User: The target is ribosome-binding factor A from Buchnera aphidicola subsp. Baizongia pistaciae: MQKLNRSFKISNEIKKKISWIICYQLCDPRLFNILISVSSVNLSRDFSYAKIYVSILNNKNISFKEILTILQNSSKHIRYLLAKGIFLRIIPTLHFCHDSSYVNGTKITNLINNVLYNK

The starting nanobody is: QVQLQESGGGLVQTGGSLRLSCKASGRTSGIFAEAWSRQAPGKQREFVASIDLDYGYTYYSGSVKGRFTVSRDNAKETVYLQMNDLKPEDSAVYYCAAKDPSLPPLRGGEFHYWGRGTQVTVSS

Where does it sit?

Model: On a mostly helical patch. With each chain numbered sequentially, the binder's CDR2 meets target H77, Y80, K84 and the stretch from C27 to P29, while CDR3 reaches target W20, Y24 and C27. All structures and outcomes here are computed, not measured.

User: What happens with S50V and D54F in the binder?

Model: Both are in CDR2. S50 hydrogen-bonds to the backbone of target C27, and D54 lies against target Y80 and forms a salt bridge with K84. The variant is a poorer predicted binder, with no reliable pose. Neither hydrophobic replacement can make those polar bonds, which may explain it.

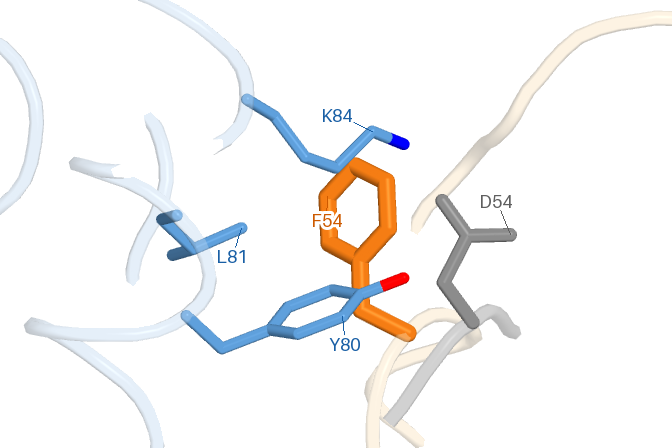
D54F laid onto the earlier pose, with the old side chain gray, the new one orange, and target Y80, L81 and K84 blue. Only one of the repeated predictions is pictured each time, with dashes for its possible hydrogen bonds; the text follows the consensus of the predictions, so the two can differ.

User: And E34M on the starting design?

Model: E34, in CDR1, has no stable contact with the target. The swap is predicted to boost binding, and this becomes the working design. M34 makes no stable contact either, and binder Y59 loses its contact with target P29, so the contacts don't explain the gain.

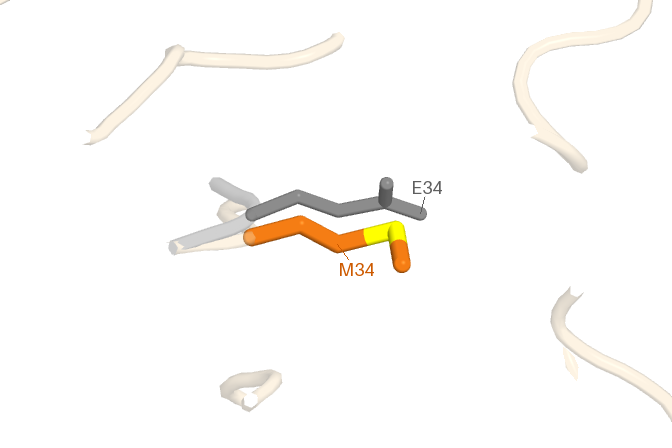
E34M, with no target residue near enough to draw.

User: How about Y57F with L106I?

Model: Y57 in CDR2 rests on target K76 and H77 and hydrogen-bonds to the H77 backbone. L106 in CDR3 grazes target C23 and Y24. The pair comes out far behind in the prediction and cannot be placed with confidence. Losing the tyrosine hydroxyl is a plausible cause, though L106I may contribute.

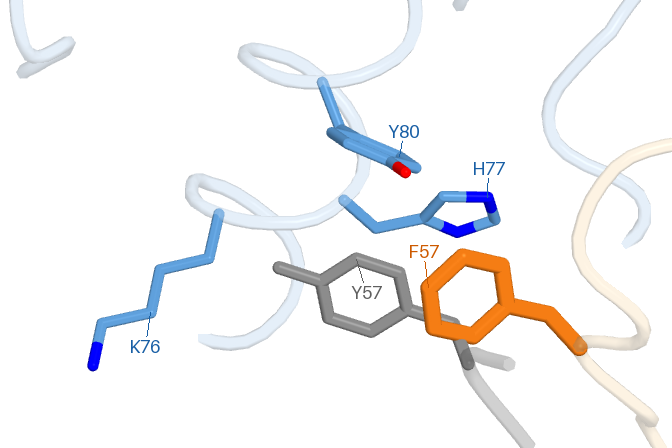
Y57F beside target K76, H77 and Y80.

User: What do Y55W and G109N do?

Model: Y55 in CDR2 sits against target Y80, and G109 in CDR3 just brushes target F32. The predicted effect is strongly negative, and no dependable pose emerges. Tryptophan may not fit where tyrosine does, or the loop may need glycine's flexibility.

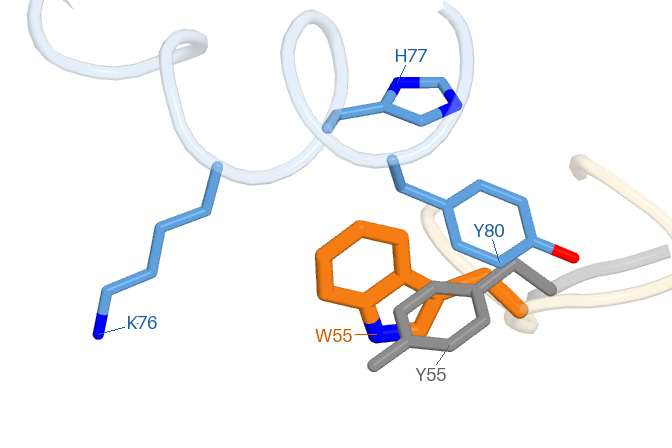
Y55W with target K76, H77 and Y80.

User: And Y55F together with R107P?

Model: Y55 again meets target Y80, while R107 in CDR3 lightly touches target C23, Y24, F32, I34 and L35. This is a much poorer predicted binder, with an uncertain placement. Phenylalanine keeps the ring but drops the hydroxyl, and proline restricts the backbone; either could be responsible.

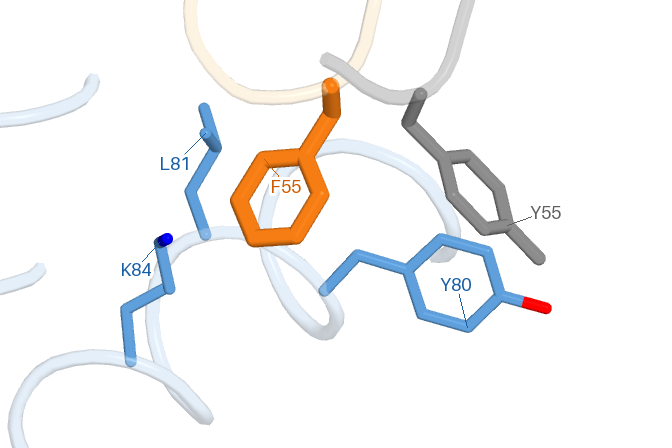
Y55F near target Y80, L81 and K84.

User: What about G30S, T58A and P101L?

Model: These lie in CDR1, CDR2 and CDR3 respectively, and none of the old residues holds a steady target contact. The variant comes out ahead in the prediction, so all three join E34M in the working design. L101 grazes target Q25, and binder Y59 gains a hydrogen bond to target S74. The loops may settle differently, but no single swap can be credited.

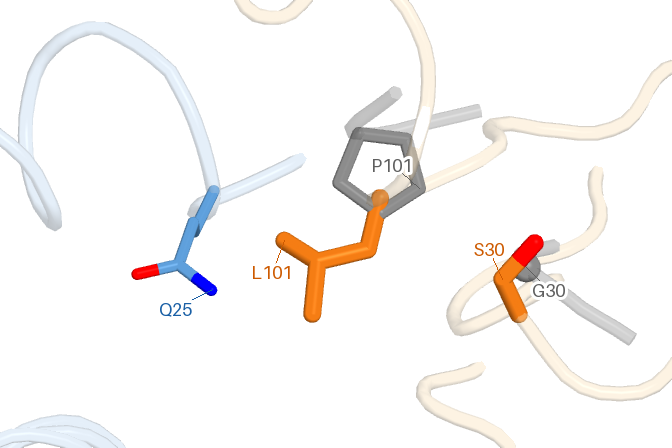
P101L and G30S with target Q25.

User: How do F32L, Y55T and G109L fare?

Model: Binder F32, in CDR1, leans on target Q25. Y55 lies against target K76, H77 and Y80, and G109 skims the target's own F32. The swaps are predicted to diminish binding sharply.

L32 still meets target Q25, T55 touches target H77 and Y80 and hydrogen-bonds to H77, and L109 covers target C27, P29 and F32. Binder Y59 also regains target P29. However, binder F47 leaves target F32, and binder D52 and D54 lose their hydrogen bonds to target H77 and Y80. The new contacts may come at the expense of more valuable ones.

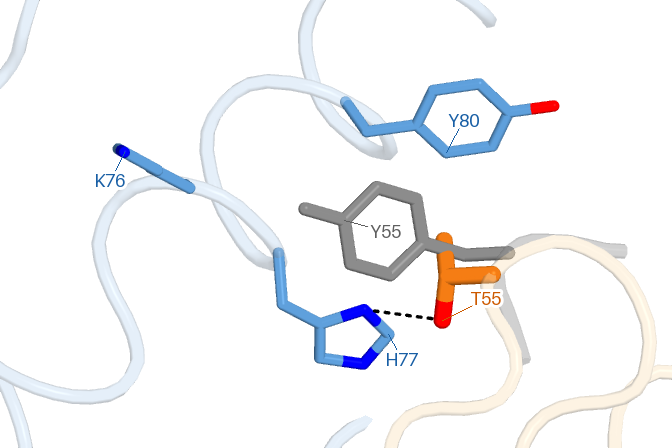
Y55T beside target K76, H77 and Y80.

User: And A33I with L101Q?

Model: A33 in CDR1 only just reaches target C27, as L101 does target Q25. The predicted effect is positive, and the working design takes both. I33 fits against target Q25 and C27, while Q101 has no lasting contact. Binder S50 now nestles against C27 too, though binder K99 loses that residue and its bond to the target Y24 backbone. The larger, branched isoleucine plausibly fills space that alanine leaves open, but its effect isn't isolated.

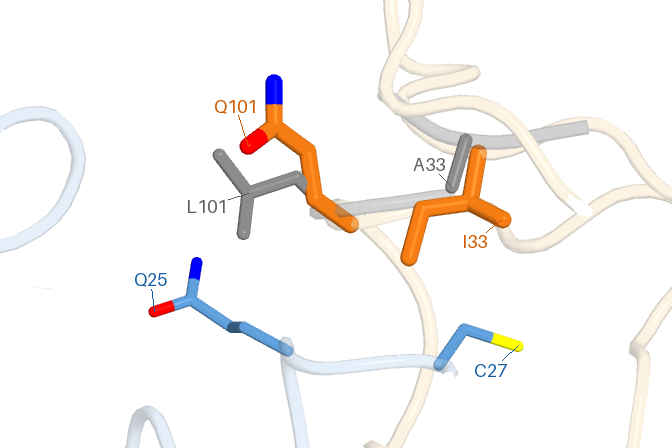
A33I and L101Q with target Q25 and C27.

User: What does S50Q do alone?

Model: S50 sits against target C27 and hydrogen-bonds to its backbone. The swap is predicted to be very harmful, leaving no trustworthy pose. Glutamine can also form hydrogen bonds, but is probably too long. A need for a small polar residue would also fit the variant containing S50V.

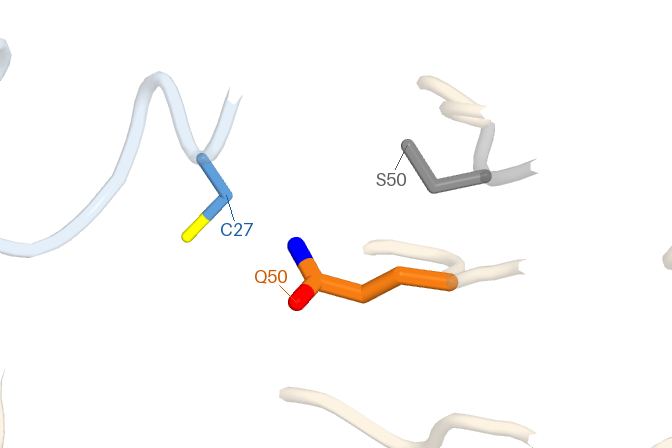
S50Q next to target C27.

User: How about Y55L and L106A?

Model: Y55 rests on target H77 and Y80, and L106 has a glancing contact with target Y24. The variant falls far behind in the prediction, with no settled pose. Leucine may be a poor substitute for tyrosine against those two target rings, though shortening L106 could matter too.

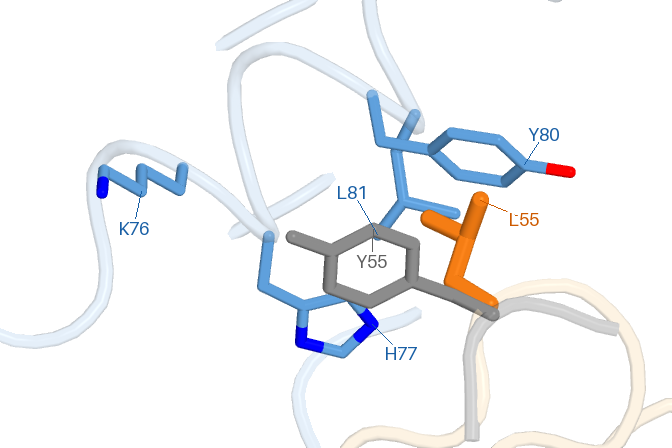
Y55L laid onto the earlier pose, with target K76, H77, Y80 and L81.

User: And Y55R, Y59E and L106I together?

Model: Y55 and L106 start with those same contacts. Y59, in CDR2, touches target C27, D28 and H77 and hydrogen-bonds to S74 and H77. The result is a far poorer predicted binder that cannot be reliably positioned. Two interface rings disappear, and glutamate would put negative charge near target D28, both likely costs.

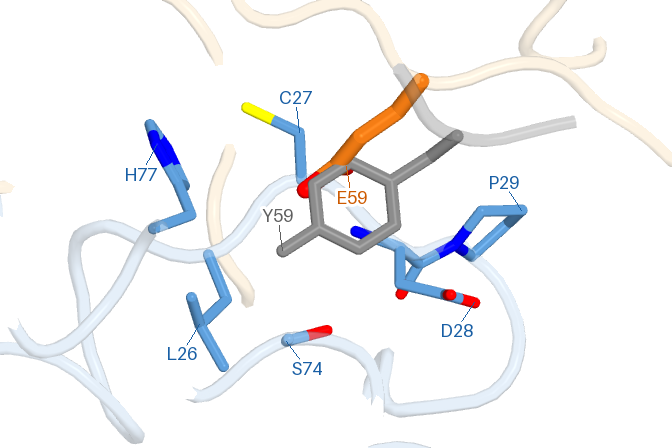
Y59E among target L26, C27, D28, P29, S74 and H77.

User: What happens with F32D and G56D?

Model: Binder F32 contacts target Q25, while G56 in CDR2 has no steady partner on the target. The pair is predicted to be helpful and enters the working design. Neither aspartate contacts the target consistently. Binder Y59 now presses against target S74, and binder K99 recovers target C27 and the Y24 backbone bond. Meanwhile, binder S50 keeps only its hydrogen bond to C27, and binder D54 loses target Y80. Any benefit seems indirect, and the contacts leave its source unclear.

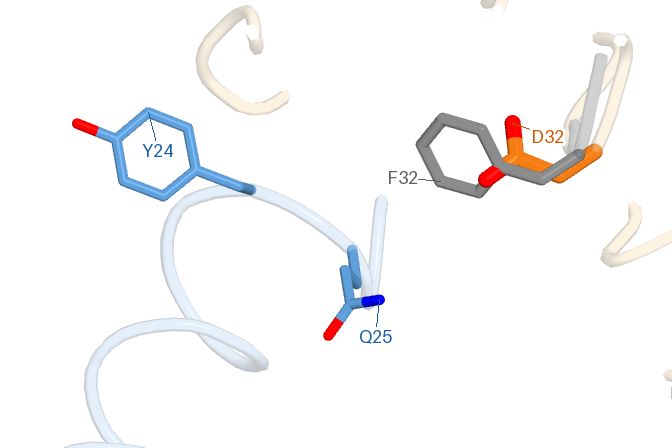
F32D near target Y24 and Q25.

User: What about L106I with R107F?

Model: L106 brushes target Y24, and R107 now lies along target C23 and Y24. The swaps are predicted to diminish binding greatly, and no convincing pose results. A rigid ring may not replace arginine's long, flexible, charged chain. Still, every variant containing L106I fares badly, so the blame can't be assigned.

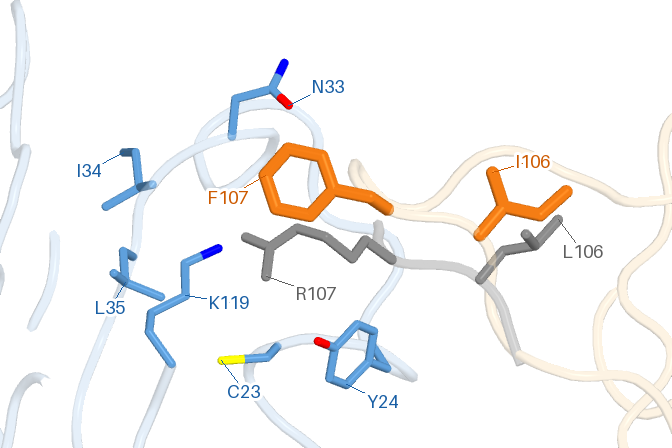
R107F and L106I with target C23, Y24, N33, I34, L35 and K119.

User: How does Y55W with Y59K compare?

Model: Y55 lies against target H77 and Y80. Y59 touches target L26, D28, S74 and H77 and hydrogen-bonds to the last two. The variant comes out far behind in the prediction, without a reliable placement. Lysine probably cannot reproduce tyrosine's combination of ring and hydroxyl, though Y55W may share the cost.

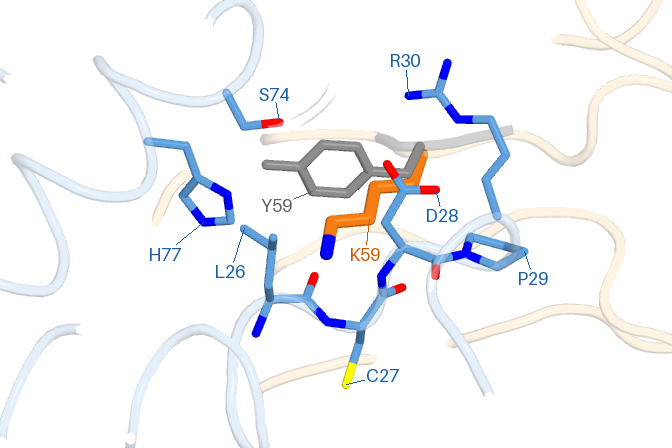
Y59K laid onto the earlier pose, with target L26, C27, D28, P29, R30, S74 and H77.

User: And I33F with Y57H?

Model: I33 touches target Q25 and C27, and Y57 touches target H77. The predicted effect is strongly negative, and the pose is unresolved. Phenylalanine may overfill the space that isoleucine occupies, or histidine may suit target H77 less well than tyrosine does.

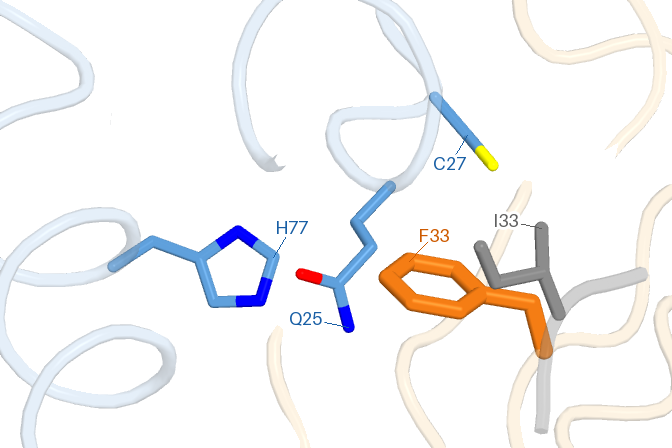
I33F with target Q25, C27 and H77.

User: Which design is best overall?

Model: The working design carrying G30S, F32D, A33I, E34M, G56D, T58A and P101Q. It is a far better predicted binder than the start, with a confidently modelled interface: QVQLQESGGGLVQTGGSLRLSCKASGRTSSIDIMAWSRQAPGKQREFVASIDLDYDYAYYSGSVKGRFTVSRDNAKETVYLQMNDLKPEDSAVYYCAAKDQSLPPLRGGEFHYWGRGTQVTVSS

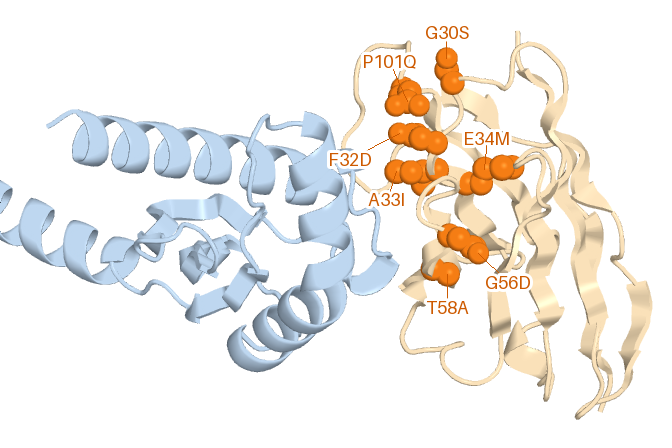
The final complex, with the target pale blue, the binder pale orange and the side chains that differ from the start as orange spheres.

User: What does this target want from a binder?

Model: The predictions favor tyrosines at binder positions 55, 57 and 59 around target H77, with binder D52 hydrogen-bonding to that histidine and D54 pairing with target K84. At target C27, they favor a small polar serine at binder position 50 and, probably, a branched isoleucine at 33. Binder F47 supplies a ring against target P29 and F32, while binder K99, P105 and R107 gather around target Y24.

They disfavor a longer side chain at 50, and variants that replace those tyrosines, D54, L106, R107 or G109, although those swaps always come in combination. The predicted gains come mostly from positions with little or no direct contact, with the central residues left intact.